The surface covered by this nanobody is a group of helices, together with a neighbouring strand and loops, on a DUF6933 domain-containing protein from Gammaproteobacteria. It offers both hydrophobic side chains and backbone groups available for hydrogen bonding.

Target sequence: MIQLRCTKKVQDFIGIKKDNLCEISECETMLGNWMVNIFIQDRRKVICFMNERTLLSFVLTGVKKTKAKEALESFPIGLSQLLTFEAIDSGAIESLIQDSSKIEITATNSRKLLGNMNDLIYLYQSLITAEGGLGHCDMTSIIMKINRTPQRVLDWGNSITVTKALLQCAT

Starting nanobody: QVQLVETGGGLVQPGGSLRLSCTASGFTFSNSVMTWYRQAPGKQRELVAVIRPKGGRTNYTDSVRGRFTISRDNTKNMVYLQMNSLKPEDTAVYYCNVLLDLSWGQGTQVTVSS

Computed backbone of the complex, before any changes:
Amino acid sequence: MIQLRCTKKVQDFIGIKKDNLCEISECETMLGNWMVNIFIQDRRKVICFMNERTLLSFVLTGVKKTKAKEALESFPIGLSQLLTFEAIDSGAIESLIQDSSKIEITATNSRKLLGNMNDLIYLYQSLITAEGGLGHCDMTSIIMKINRTPQRVLDWGNSITVTKALLQCAT
Amino acid sequence: QVQLVETGGGLVQPGGSLRLSCTASGFTFSNSVMTWYRQAPGKQRELVAVIRPKGGRTNYTDSVRGRFTISRDNTKNMVYLQMNSLKPEDTAVYYCNVLLDLSWGQGTQVTVSS
């Protein structure tokens, strides 16, 4: 079980009321919990997920308002795709996907992590635009580049390197 | 808008073969990583195969490696999945998609019955 820390934009998008948000809790999964935000690119909604411990991120496109809640339930699919593309061991991926089979939705609880998320979104938007927009960009290459960008909060390491190190320790 | 049409599914005996096709539109196909997924009844969709746009590098989930082959034709905006040595556990609805996109097609049913 994991928790998705959803911004107000995401809460409004999926139509969840404050009374139905789960309480914030710690989890013992290998990567822990994730922050979720949504942004508009080329008149389309894009959902961004960022790991709270490593800042590993990915985006999901093709999001429709009529299936807004299903978009968050697609988190395990998106994570599996990213980790497969990064050549993570298939056993580690299967374990992470099993841990994310039950998802709880919470509010955000860290202004600092929200700042990191919004910085990543700005970078996603900049790179997507530079490559000609959502219909033309190589999204996988953009995600891989962002996850290899040095981050000050990671002591100038990058999120994919920190993530791989964490997964090796959790074996 | 990403649009995908899967075809080629059917009923086949164990050990048989099928070739799935996917016609893609609404995006620059030649820049996109393409995938095949499957979903068995009562289970989550699972990744089956991935093919990169440049160089055509492929990857597979362990359960299909050596039996399934993903390929693409960038001139026709098509992705294929050749499935050999089919097993009952391969029974599922098969979907193609752009990596990390949620615009799923209807899929194509593959049934392997003993």

Numbering runs sequentially along each chain and follows no antibody scheme. Of the nanobody's three binding loops, CDR1 meets the target around Gly135 and His136, CDR2 reaches target Phe85, and CDR3 lies along target Leu60 and Thr61. All structures and binding effects here are computed; none is measured. Each design mutates the working design, the best so far, which is initially the starting nanobody.

Design 1 makes Arg57Lys in CDR2, where the arginine has no lasting contact with the target. Our model suggests that recognition is essentially unaffected, so the working design stands. Lysine also stays out of the interface and preserves the positive charge, which probably explains the indifference.

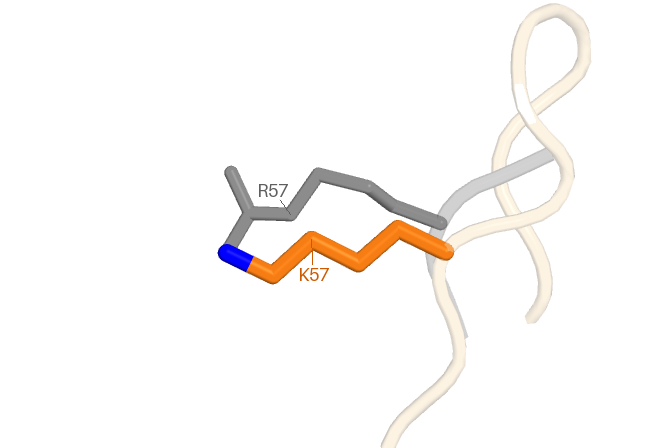
Arg57Lys is shown with the old side chain gray and the new one orange; target residues, blue in other close-ups, are too distant to appear. Dashes in these pictures mark polar contacts in a single prediction; only those that persist from model to model count as bonds in the text.

Design 2 combines Leu100Ile + Leu102Val in CDR3. Leu100 rests against target Leu60, Gly78 and Gln81, Leu102 against target Leu60 and Ala71, and both form backbone hydrogen bonds with target Thr61. Predicted binding falls far behind that of the working design, and the pair is dropped. No reliable bound arrangement emerges. Both replacements branch close to the backbone and might disturb its pairing with the target, but their effects cannot be separated.

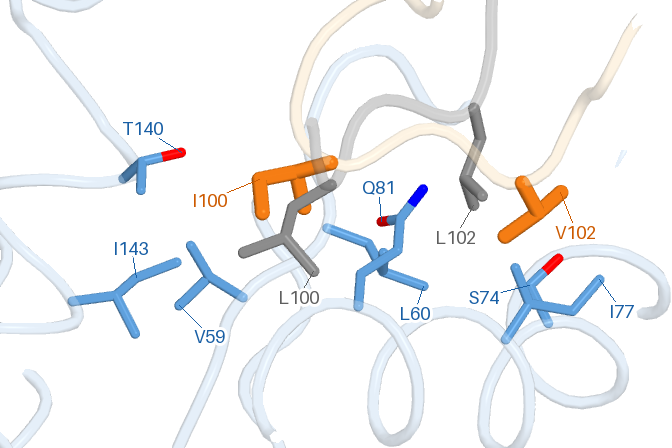
Leu100Ile + Leu102Val is shown with target residues including Leu60, Ser74, Ile77 and Gln81.

Design 3 makes Asn31Ser in CDR1, where asparagine hydrogen-bonds to the backbone of target His136. With serine, the nanobody is predicted to bind less tightly, so Asn31 stays. The model cannot place this variant with confidence. Serine is polar too, but may be too short to reach the same backbone group.

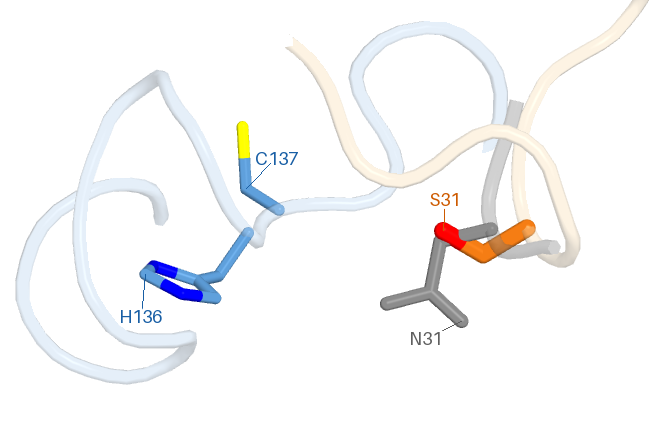
Asn31Ser is shown beside target His136 and Cys137.

Design 4 makes Pro53Ala, at a CDR2 position with no persistent target contact. Our model suggests that this enhances recognition, and the variant becomes the working design. Alanine makes no lasting contact either, so contacts do not explain the gain. Removing proline's backbone constraint may let the loop settle more favorably.

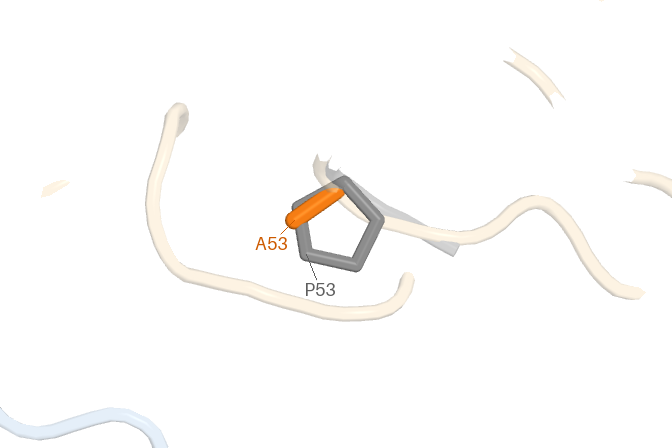
Pro53Ala is shown with no target residue near enough to draw.

Design 5 makes Leu102Phe, replacing a side chain that now touches target Leu60, Ala71 and Ser74. Computed binding trails that of the working design, which keeps its leucine. Phenylalanine retains the backbone bond to target Thr61 and touches target Val63, Lys67, Glu70, Ala71 and Ser74, but leaves Leu60. Binder Asn31 gains contact with target Asp138, while binder Asp101 loses its packing against Thr61 and its bond to Gly62. The ring may be too bulky to sit where leucine does: touching more residues need not mean fitting better.

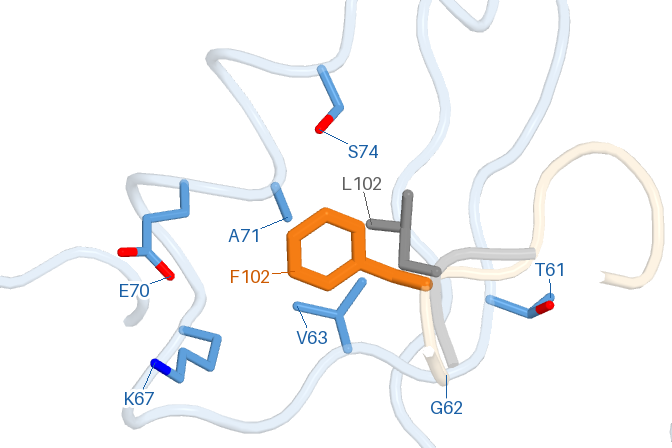
Leu102Phe is shown with target residues including Val63, Lys67, Glu70 and Ala71.

Design 6 combines Asn31Asp + Leu102Asn, changing the hydrogen-bond partner of target His136 and the leucine against target Leu60, Ala71 and Ser74. With these, the nanobody is expected to bind far less tightly, and neither is kept. Its position on the target is uncertain. Aspartate cannot donate a hydrogen bond to a backbone carbonyl, and asparagine is a polar substitute in a largely hydrophobic spot; either or both could be responsible.

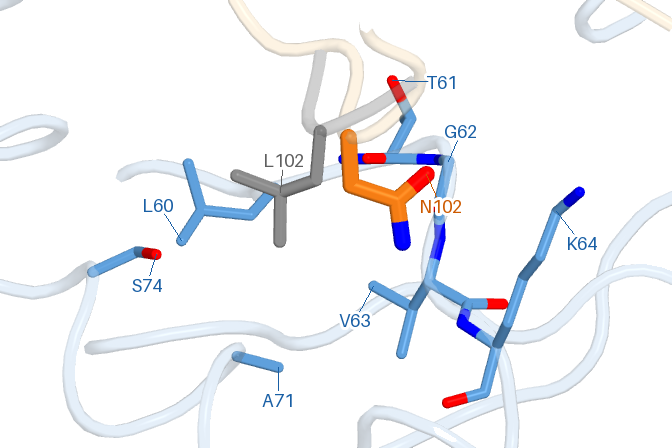
Leu102Asn, laid onto the earlier design's pose, is shown near target Leu60, Val63, Ala71 and Ser74.

Design 7 makes Asn31Leu, again at the residue bonded to the backbone of target His136. Our model suggests that this greatly hinders recognition, and it is discarded. No dependable complex is available to inspect. Leucine is about asparagine's size but lacks the amide, so the serine, aspartate and leucine variants are all consistent with a need for a hydrogen-bond donor of sufficient reach.

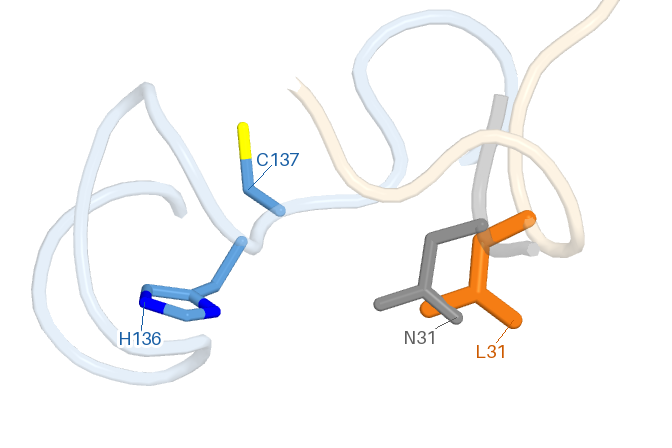
Asn31Leu is shown beside target His136 and Cys137.

Design 8 makes Val33Leu in CDR1, where valine lies against target Phe85 and Thr140. Predicted binding falls far below that of the working design, so valine stays. The variant has no convincing placement, but a plausible inference is that this space cannot accept a longer side chain.

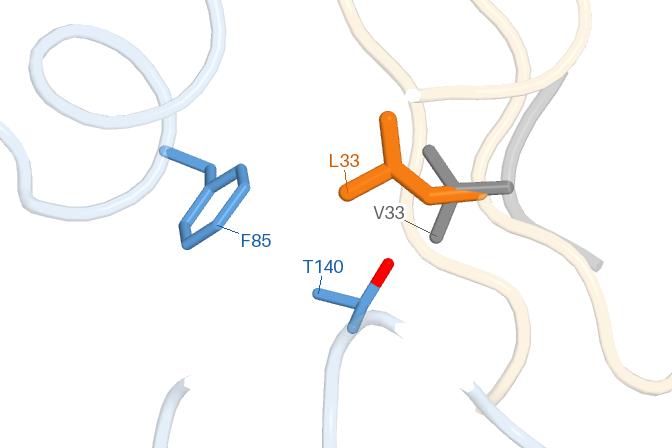
Val33Leu is shown with target Phe85 and Thr140.

Design 9 combines Thr28Ser + Arg52Phe. In CDR1, Thr28 hydrogen-bonds to target Gly135 and His136; in CDR2, Arg52 leans on target Phe85. With this pair, the modelled nanobody binds much less tightly, and the working design is unchanged. The new contacts cannot be assigned reliably. Serine keeps the hydroxyl but loses a methyl group that may orient it, while phenylalanine replaces a flexible, charged chain with a rigid ring. Neither can be singled out.

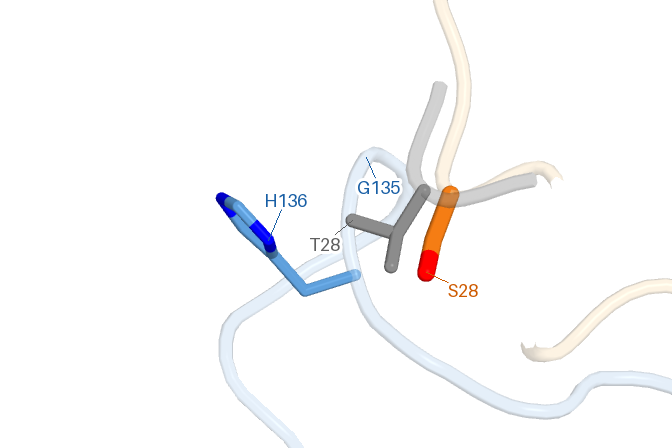
Thr28Ser is shown beside target Gly135 and His136.

Design 10 makes Leu100Phe, at the CDR3 residue that contacts target Leu60, Gly78 and Gln81 and pairs with the backbone of Thr61. Our model suggests that this greatly enhances recognition, and it joins Pro53Ala in the working design. Phenylalanine preserves the backbone pairing and extends to target Phe58, Leu82, Thr140 and Ile143. Binder Tyr37, Leu99 and Asp101 each lose some packing, while Thr28 gains some. The ring probably fills a hydrophobic pocket that leucine only partly occupies, which the isoleucine of design 2, being no larger than leucine, could not do.

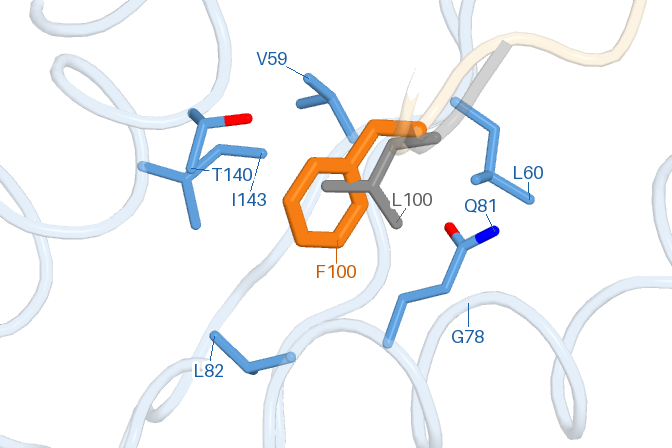
Leu100Phe is shown with target residues including Leu60, Gln81, Leu82, Thr140 and Ile143.

Design 11 combines Phe27Trp + Leu102Glu. Phe27 in CDR1 only grazes target Gly135, while Leu102 sits against target Leu60 and Ala71. Computed binding lags far behind that of the working design, and both mutations are set aside. Tryptophan contacts target Leu134 and Gly135; glutamate touches target Leu60 and Val63 and hydrogen-bonds to Ser74. However, binder Thr28 loses a hydrogen bond to target Gly135, and binder Phe100 its bond to Gln81. Placing a charge among hydrophobic residues is a likely cost, although tryptophan may also displace CDR1.

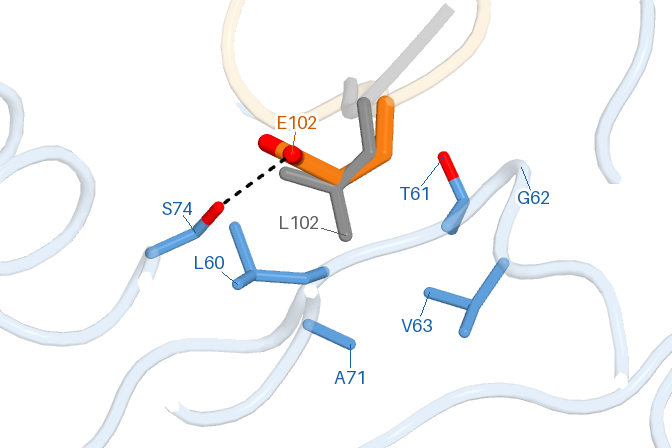
Leu102Glu is shown with target residues including Leu60, Val63, Ala71 and Ser74.

Design 12 combines Val33Ser + Leu99Ala. Val33 touches target Phe85 and Thr140, and Leu99 in CDR3 touches target Gln81 and Phe85. With these, the nanobody is predicted to bind more tightly, and both enter the working design. Serine keeps valine's contacts and adds a hydrogen bond to target Thr140, while alanine retains only Phe85. Binder Leu47 and Val50 now rest on target Thr84, and binder Phe27 on Gly135. Smaller side chains may let the surfaces approach more closely, which agrees with Val33Leu, though the credit belongs to the pair.

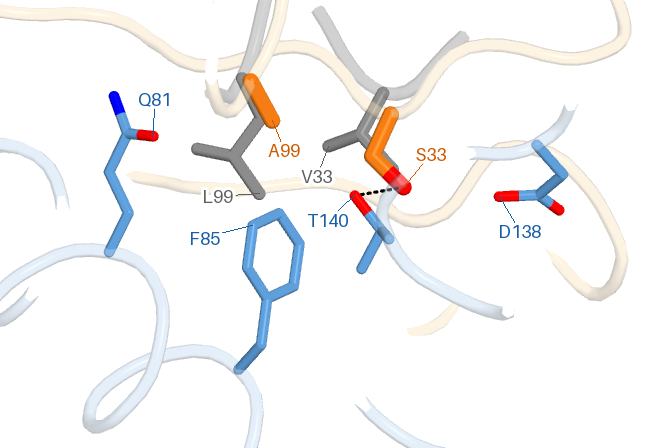
Val33Ser + Leu99Ala is shown with target Gln81, Phe85, Asp138 and Thr140.

Design 13 makes Asp101Gly in CDR3, where aspartate hydrogen-bonds to target Thr61 and the backbone of Gly62. Our model suggests little effect on recognition, so aspartate remains. Glycine merely brushes target Thr61, and binder Asn97 loses its bond to Gln81, but framework residues Thr35, Tyr37 and Leu47 gain contacts at target Ile77 and Gln81. These shifts may offset one another.

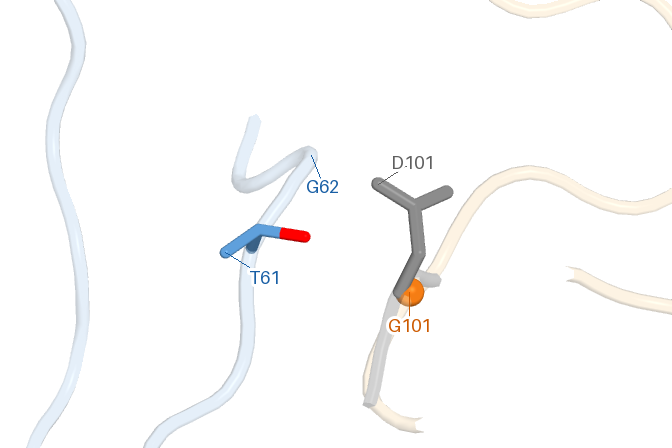
Asp101Gly is shown beside target Thr61 and Gly62.

Design 14 combines Arg52Leu + Ala99Leu. Arg52 now lies against target Phe85 and Thr140 and hydrogen-bonds to Ser141, while Ala99 touches target Phe85. Predicted binding trails that of the working design, and neither mutation is adopted. Leu52 keeps only the Phe85 contact. The restored Leu99 reaches target Gln81, Phe85 and Thr140, but binder Ser33 loses Phe85 and binder Asn97 its bond to Gln81. The cost could come from losing arginine's polar reach, from renewed crowding at position 99, or from both.

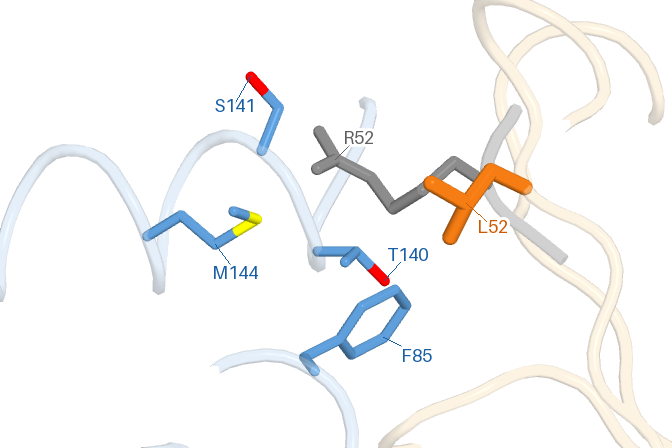
Arg52Leu is shown with target Phe85, Thr140, Ser141 and Met144.

Design 15 makes Ile51Leu in CDR2, where isoleucine has only marginal contact with target Phe85. With leucine, the nanobody is expected to bind about as tightly, so the working design stands. Leucine is just as peripheral, which probably explains the tolerance. New contacts from binder Leu47 to target Gln81 and binder Arg52 to target Met144 bring no evident benefit.

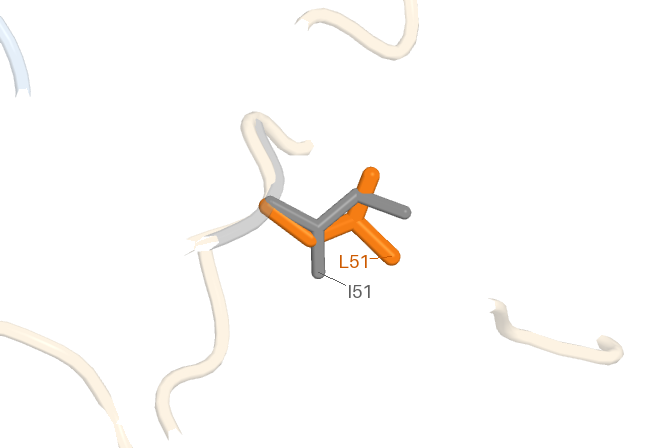
Ile51Leu is shown with no target residue close enough to include.

Design 16 makes Asp101Glu, lengthening the side chain that bonds to target Thr61 and Gly62. Our model suggests that recognition is about the same, and the mutation is not carried forward. Glutamate bonds to and rests against Thr61 but gives up Gly62, apparently an even exchange.

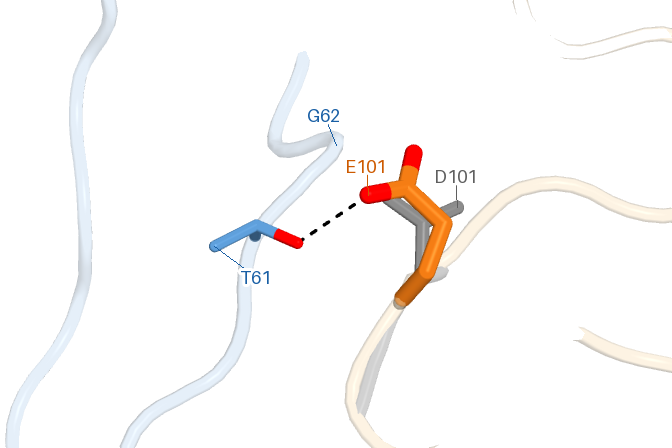
Asp101Glu is shown beside target Thr61 and Gly62.

Design 17 makes Asp101Asn, removing the charge from that same partner of target Thr61 and Gly62. Computed binding resembles that of the working design, which is retained. Asparagine only skims those residues, and the surrounding contacts shift as they do with glycine. Since glycine, glutamate and asparagine all serve about equally, neither the charge nor the side-chain hydrogen bonds seem essential here.

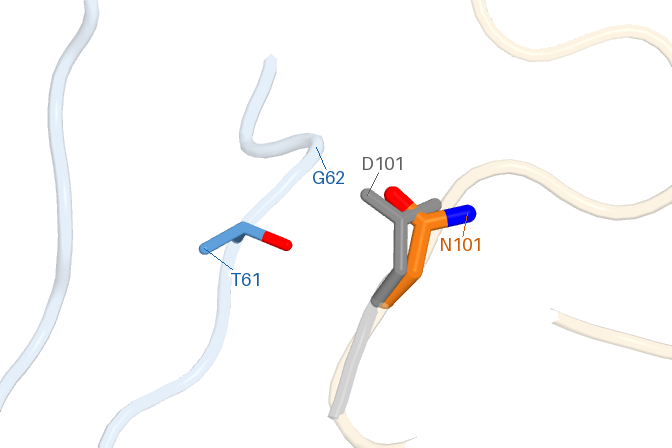
Asp101Asn is shown beside target Thr61 and Gly62.

The best design overall carries Val33Ser + Pro53Ala + Leu99Ala + Leu100Phe. Its predicted binding is far better than that of the starting nanobody, and its interface is modelled with confidence.

Final nanobody: QVQLVETGGGLVQPGGSLRLSCTASGFTFSNSSMTWYRQAPGKQRELVAVIRAKGGRTNYTDSVRGRFTISRDNTKNMVYLQMNSLKPEDTAVYYCNVAFDLSWGQGTQVTVSS

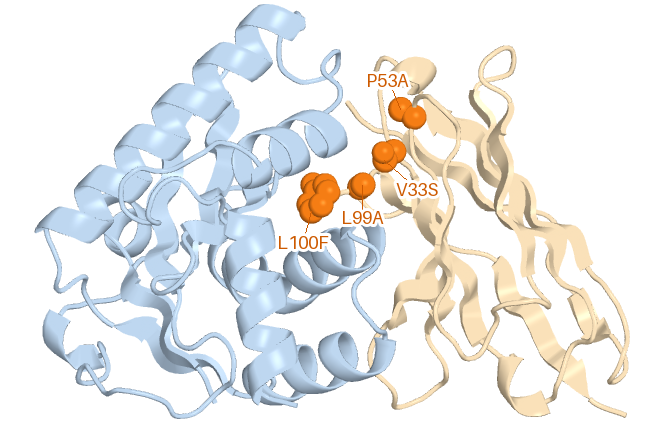
The whole final complex is shown with the target pale blue, the nanobody pale orange and the side chains that differ from the start as orange spheres.

Against this target, the predictions favor a CDR3 that pairs its backbone with target Thr61 and supplies hydrophobic side chains at binder positions 100 and 102. Position 100 does best with phenylalanine, reaching toward target Phe58, Leu82 and Ile143. Position 102 does best with leucine against target Leu60. Phenylalanine there is less favorable, and designs with valine, asparagine or glutamate fare much worse, although each also carries another mutation.

Around target Phe85 and Thr140, the predictions favor small binder residues, Ser33 together with Ala99, alongside the long, polar Arg52. They also favor keeping binder Thr28 and Asn31 hydrogen-bonded to the target loop at Gly135 and His136, and alanine over proline at binder position 53. Binder positions 51, 57 and 101 tolerate the replacements tried. The changes to avoid, by these predictions, are lengthening the side chain at position 33, giving up the amide at 31, and putting a ring, or probably a polar group, at 102.